The starting design was a nanobody (VHH) set against a bacterial response regulator transcription factor, possibly just one domain of that protein. It met a patch of helices and loops using all three CDRs and one framework residue. Structures and outcomes here were all computed, so any verdict on binding reflects predicted interface quality and was never tested by experiment.

Target sequence: MKKYKVMIIDDDPVIRELLVINLQAKGYETLAMASGHEALEMFSQTVPDLILLDVMMPDIDGWEVLKIVRDHFEPDEVKILMLTAKNTERDKLIGKSILKADEYVTKPFDLPELFRLIEDLLGEQ

Starting nanobody: DVQLQASGGGSVQAGGSLRLSCVASQNNVIFVIMGWYRQVPGSQRERVALIANQRTIYAGSVEGRFTISRDNAKNSIYLQMNNLKPEDSAVYYCRAYAYQTYWGQGTQVTVSS

A model of the two together, with the target as the first chain:
Amino acid sequence: MKKYKVMIIDDDPVIRELLVINLQAKGYETLAMASGHEALEMFSQTVPDLILLDVMMPDIDGWEVLKIVRDHFEPDEVKILMLTAKNTERDKLIGKSILKADEYVTKPFDLPELFRLIEDLLGEQ
Amino acid sequence: DVQLQASGGGSVQAGGSLRLSCVASQNNVIFVIMGWYRQVPGSQRERVALIANQRTIYAGSVEGRFTISRDNAKNSIYLQMNNLKPEDSAVYYCRAYAYQTYWGQGTQVTVSS
């Protein structure tokens, strides 16, 4: 009966609200953070099962957040899905191969596709 | 600047117990992610235990025998090690994250048969 915890890290309040509403409708516990440092500080209060992580943020970028999380947690402990404005094969390769992100989704995202990826990452059907 | 001091290592017989302590030099830093790592010569450091809020994660080889804890008021992290085995012999390092990552200097644990 475990509810998965999904943390959203995105400085765009429209994106945060969109994701919160849809994740809650699917039964996920959600936490929405506007910045990378705010999100990392929240680990003192909860550790998420999945992070939806925007690249472009005002204090530290999503790549740096990814590196910090991976320095402490393995992919089977915390899943990370990157959200990016650009969909280049080079960006996906770097994110998955070097920095160990689990998945990549480009903005604007297709919600059915995003949720299929989330379910796959968390081992749900 | 924050410095971590690890202590409590020593020599014990198999089946014995030790408690490691890690104390921060400054009390005004709130650590978010804390952990204990160990290293034998010629190997990579491996994570032994991690604590972030109420979530604890243990290496499979120590689960049920080791307990990580923290005391925020003393800015300290502990590792209680019970039922020690010779394969637990290593230098143990504490690690903490608060805006940046900090490492202690390490404390030697030696477990004899």

Residues are numbered sequentially along each chain, without an antibody numbering scheme. In CDR1, Val32 lay against the target's Glu41, Phe43 and Ser44, and Ile33 against its Phe43, His72 and Phe73. The framework's Arg47 formed a salt bridge with target Glu77 and a hydrogen bond to the backbone of His72. From CDR2, Leu50, Asn53, Arg55 and Ile57 covered target residues Ser44, Gln45, Val47, His72, Phe73 and Glu77. In CDR3, Arg95 paired with the target's Asp71, Tyr97 rested on its Ile68, and Tyr99 on its His37.

Each mutant carried one replacement in the nanobody and was compared with the parent sequence, meaning the best design up to that point.

The first mutant changed Arg95 to Gly in CDR3 and was far inferior by the score. Arginine had formed a salt bridge with target Asp71, hydrogen-bonded to that residue's backbone and leaned on His72. With glycine, the nanobody could not be placed reliably on the target. Removing the side chain probably took away both an electrostatic anchor and a packing surface.

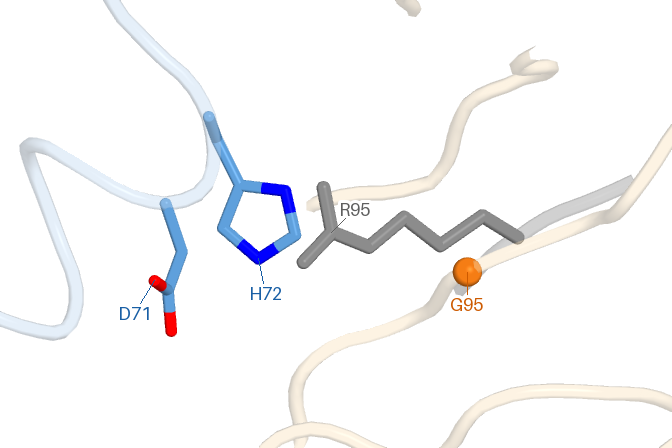
Arg95 to Gly beside target Asp71 and His72, with the old side chain in gray, the new one in orange and target residues in blue. Throughout, dashed lines are the polar contacts of just the one model drawn; the description keeps to bonds found in a majority of the models.

Ala98 to Lys, also in CDR3, gave a mutant superior by the score. Alanine had made no consistent contact, whereas lysine reached the target's Glu41 and formed a salt bridge. A long, positive side chain seemed to put an idle position to use against an acidic helix residue. This mutant became the parent sequence.

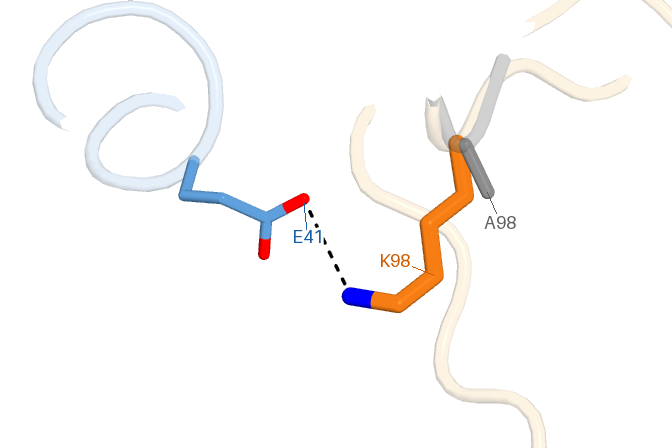
Ala98 to Lys, with target Glu41.

With Tyr97 to Leu, the design was far inferior by the score. The CDR3 tyrosine had rested against target Ile68 and His72, and the leucine mutant had no dependable binding mode. Leucine is hydrophobic but shorter and lacks a flat ring, so it may have been unable to span those two residues.

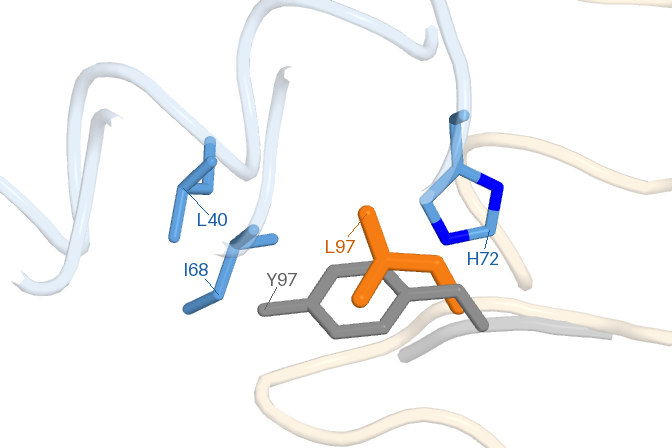
Tyr97 to Leu near target Leu40, Ile68 and His72.

Replacing Ile30 to Gly in CDR1 left the score essentially level. Neither residue kept a lasting contact with the target, which probably explains why a sizeable side chain could be removed at little cost. The parent sequence kept its isoleucine.

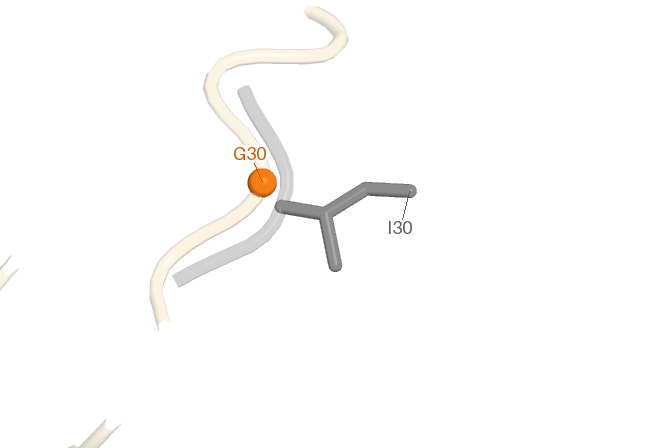
Ile30 to Gly, with no target residue near enough to be drawn.

Leu50 to His, in CDR2, proved far inferior by the score. Leucine had sat against the rings of target His72 and Phe73, and with histidine the predicted placement became uncertain. A rigid, polar ring was presumably a poor substitute for an aliphatic side chain fitted between aromatic neighbors.

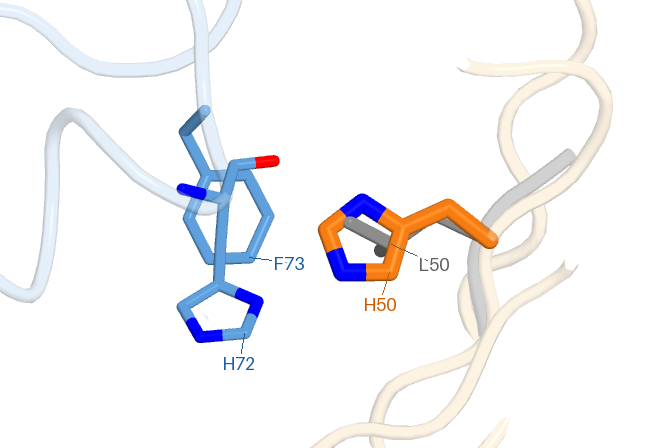
Leu50 to His beside target His72 and Phe73.

The mutant carrying Val32 to Thr in CDR1 was inferior by the score. Threonine kept valine's contacts with target Glu41 and Ser44 but lost Phe43, which the nanobody's Ile33 touched instead. The two side chains are nearly the same shape, so exchanging a methyl for a hydroxyl probably weakened the nonpolar fit to the phenylalanine.

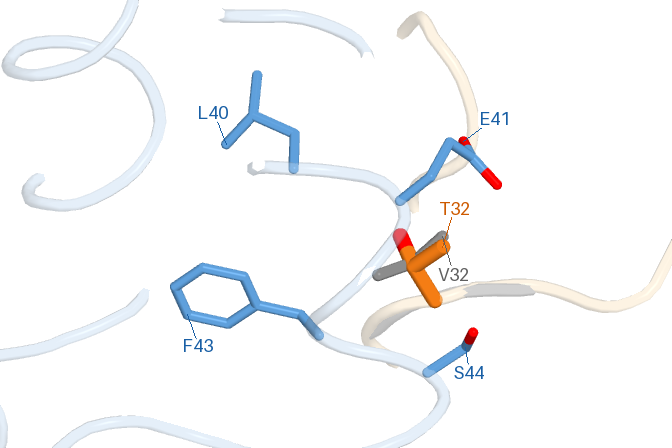
Val32 to Thr among target Leu40, Glu41, Phe43 and Ser44.

Ala52 to Phe made the design far inferior by the score. This CDR2 alanine had only grazed target Phe43, Val47 and Phe73, and the phenylalanine mutant yielded no trustworthy complex. Light contact with hydrophobic neighbors need not mean spare room, and the large ring probably crowded them.

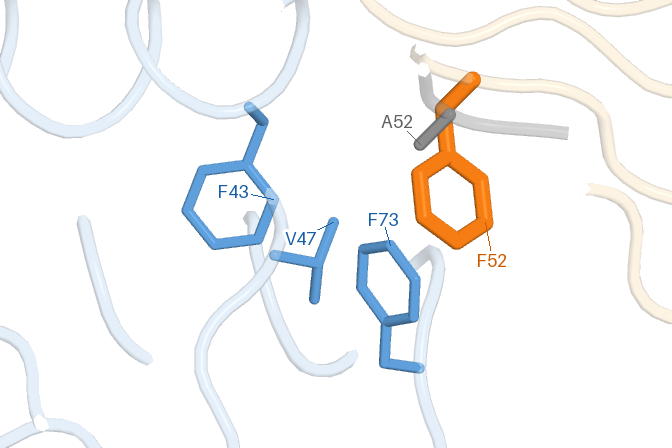
Ala52 to Phe near target Phe43, Val47 and Phe73.

Next came Ile57 to Leu in CDR2, which was inferior by the score. Both isomers lay against target Phe73 and Glu77, so the contacts did not explain the difference. Moving the branch point along the side chain may have altered the fit or the local backbone preference.

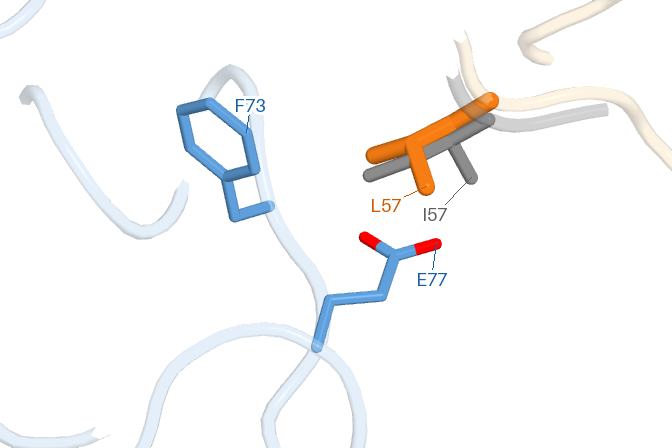
Ile57 to Leu, with target Phe73 and Glu77.

Tyr99 to Arg in CDR3 scored about the same as the parent sequence and was not kept. Tyrosine had touched target His37 and Glu41, while arginine touched only His37. Despite its charge, it formed no salt bridge with Glu41, a reminder that a nearby acid does not guarantee an ion pair.

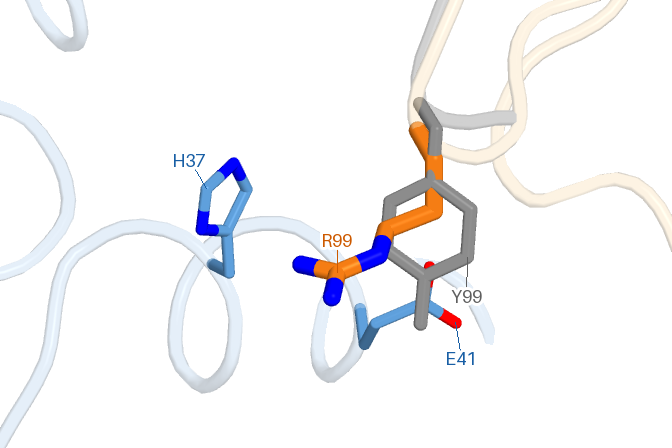
Tyr99 to Arg near target His37 and Glu41.

When the replacement was Tyr97 to Val, the mutant was far inferior by the score. As with leucine, a complex in which tyrosine met target Ile68 and His72 gave way to one that could not be modelled with assurance. Together the two mutants suggested that hydrophobicity alone was insufficient, and that tyrosine's reach, ring or hydroxyl mattered.

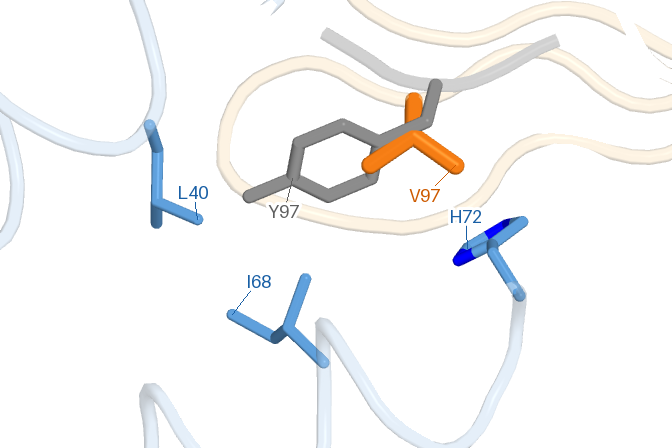
Tyr97 to Val near target Leu40, Ile68 and His72.

Arg55 to Gln, in CDR2, came out inferior by the score. Glutamine still lay against target Val47 but lost arginine's hydrogen bond to the backbone of Glu77. The shorter, neutral side chain probably could not reach far enough to serve as a donor there.

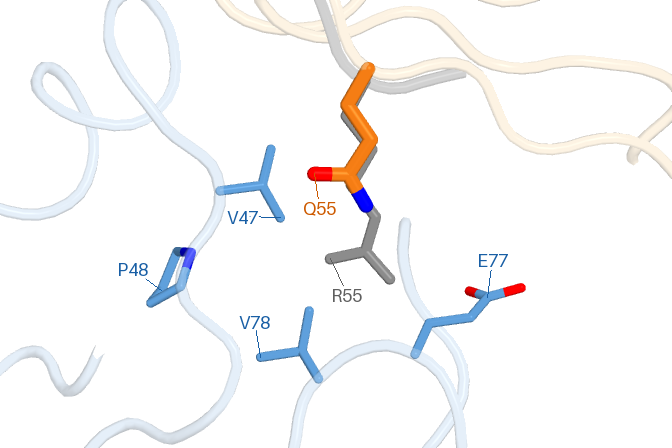
Arg55 to Gln among target Val47, Pro48, Glu77 and Val78.

Thr101 to Asp in CDR3 was superior by the score. Threonine had only brushed target Asp71 and His72, whereas aspartate made a hydrogen bond to His72. It also brought its negative charge near that of Asp71, which would ordinarily be unfavorable. The new bond apparently outweighed the repulsion, perhaps helped by the nanobody's Arg95, already paired with Asp71. Asp101 joined Lys98 in the parent sequence.

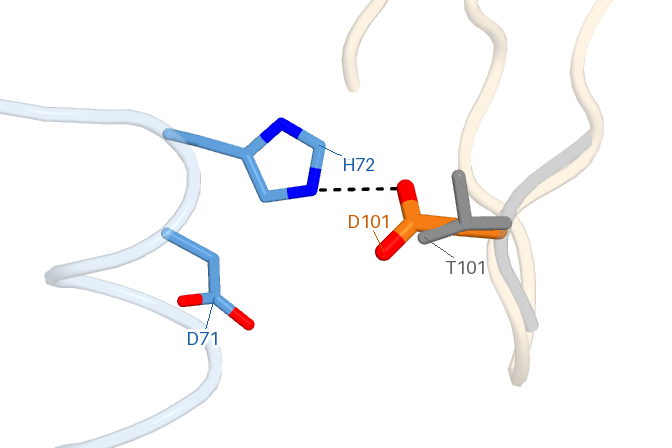
Thr101 to Asp beside target Asp71 and His72.

The Val32 to Tyr mutant was far inferior by the score. Tyrosine touched target Leu40 and Glu41 but gave up valine's contacts with Phe43 and Ser44. In the nanobody, Ile33 picked up Phe43, and Lys98 lost its salt bridge to Glu41. The bulky ring seemed not to fit valine's site, disturbing a neighboring interaction as well as its own.

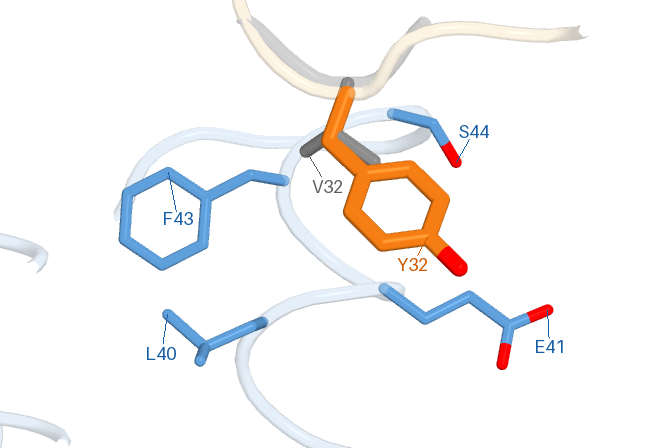
Val32 to Tyr among target Leu40, Glu41, Phe43 and Ser44.

Val32 to Ile also proved inferior by the score, though by less than tyrosine. Isoleucine preserved the contacts with target Glu41, Phe43 and Ser44. However, the salt bridge from the nanobody's Lys98 to Glu41 disappeared, while its Tyr99 gained a hydrogen bond to that glutamate. One extra carbon may have been enough to force an unfavorable trade. All three replacements pointed to a site suited to something both small and nonpolar.

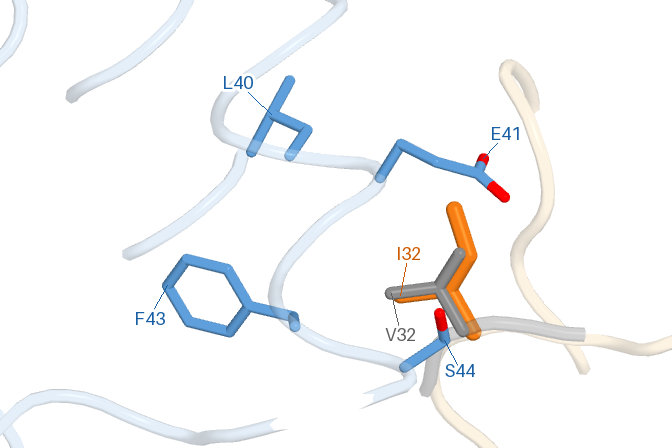
Val32 to Ile among target Leu40, Glu41, Phe43 and Ser44.

For Ile33 to Leu in CDR1, the result was inferior by the score. Leucine retained the contacts with target His72 and Phe73 and added Phe43, so the contacts offered no clear reason for the decline. As at position 57, isoleucine's particular shape may have mattered, and touching more residues did not ensure a better design.

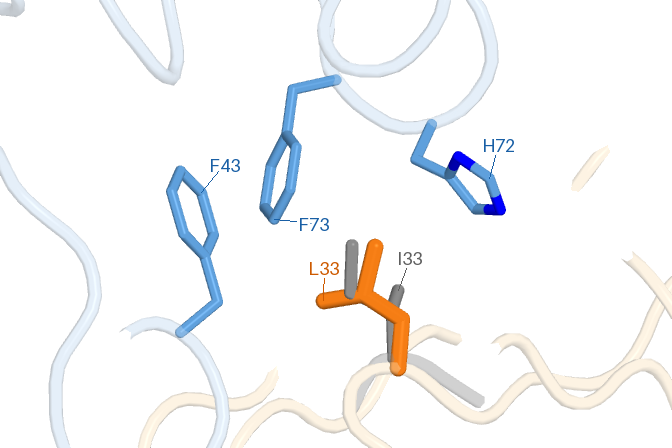
Ile33 to Leu near target Phe43, His72 and Phe73.

Changing Leu50 to Trp produced a mutant far inferior by the score. Where leucine had nestled against target His72 and Phe73, tryptophan left the nanobody without a credible predicted position. Since both histidine and tryptophan had this effect, the site probably had little tolerance for rigid rings, whether small and polar or large and mostly hydrophobic.

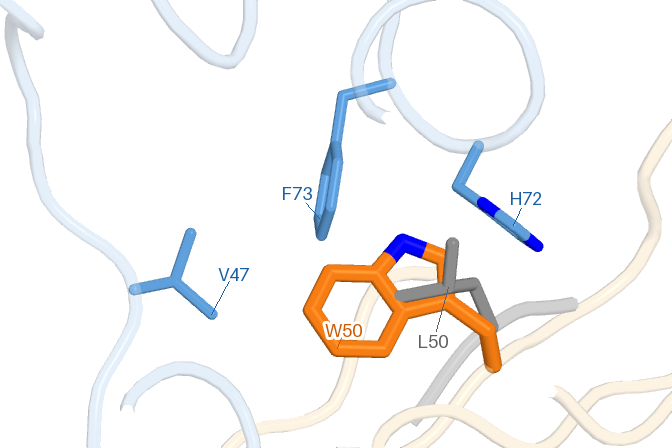
Leu50 to Trp near target Val47, His72 and Phe73.

Asn53 to Ala, in CDR2, was superior by the score. Asparagine had touched target Ser44 and Gln45 and hydrogen-bonded to the Gln45 backbone. Alanine gave up that bond and Ser44, stayed against Gln45 and gained Thr46. The smaller residue may have let the loop settle more comfortably, or avoided the cost of stripping water from an amide. Ala53 was carried into the parent sequence.

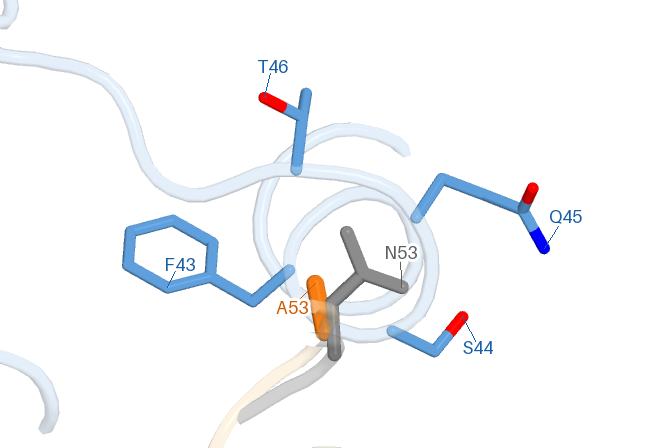
Asn53 to Ala beside target Phe43, Ser44, Gln45 and Thr46.

Gln100 to Arg in CDR3 made no appreciable difference to the score, and glutamine was retained. Neither side chain engaged the target consistently. Unlike the lysine at position 98, this added positive charge found no partner, which suggested that placement mattered more than net charge.

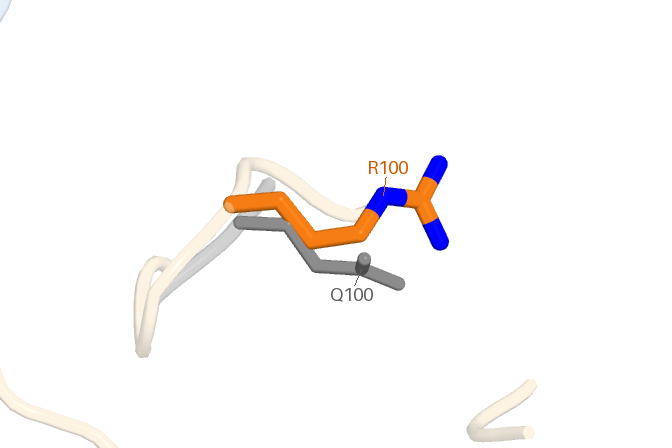
Gln100 to Arg, with no target residue within drawing range.

The best design overall combined Ala98 to Lys, Thr101 to Asp and Asn53 to Ala. It was far superior to the starting design by the score, and its interface was predicted with confidence.

Final nanobody: DVQLQASGGGSVQAGGSLRLSCVASQNNVIFVIMGWYRQVPGSQRERVALIAAQRTIYAGSVEGRFTISRDNAKNSIYLQMNNLKPEDSAVYYCRAYKYQDYWGQGTQVTVSS

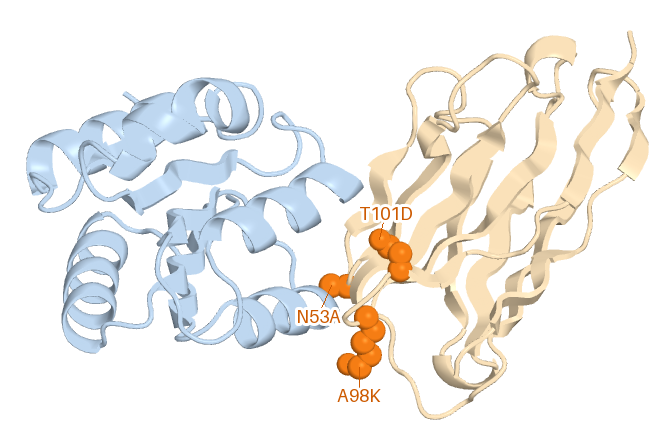
The whole final complex, with the target in pale blue, the nanobody in pale orange and the side chains that differ from the start as orange spheres.

Taken together, the predictions favored a binder with closely fitted aliphatic side chains over the target's Phe43, His72 and Phe73, supplied by Val32, Ile33, Leu50 and Ile57. They also favored tyrosine at binder position 97, spanning target Ile68 and His72, and small residues at positions 52 and 53.

Around that core, the predictions favored long, positive side chains with specific partners: Arg95 for the target's Asp71, Lys98 for its Glu41, and Arg55 for the backbone of its Glu77. The nanobody's Arg47 also paired with Glu77 but was never varied. Aspartate at position 101 offered a useful hydrogen-bond partner for target His72, while positions 30, 99 and 100 each tolerated the one replacement tried.

The predictions argued against rings at binder positions 32, 50 and 52, against removing the side chain of Arg95 or shortening Arg55, and against smaller aliphatic substitutes for Tyr97. Even conservative replacements at positions 32, 33 and 57 were disfavored, so on this target exact shape appeared to count for as much as hydrophobicity.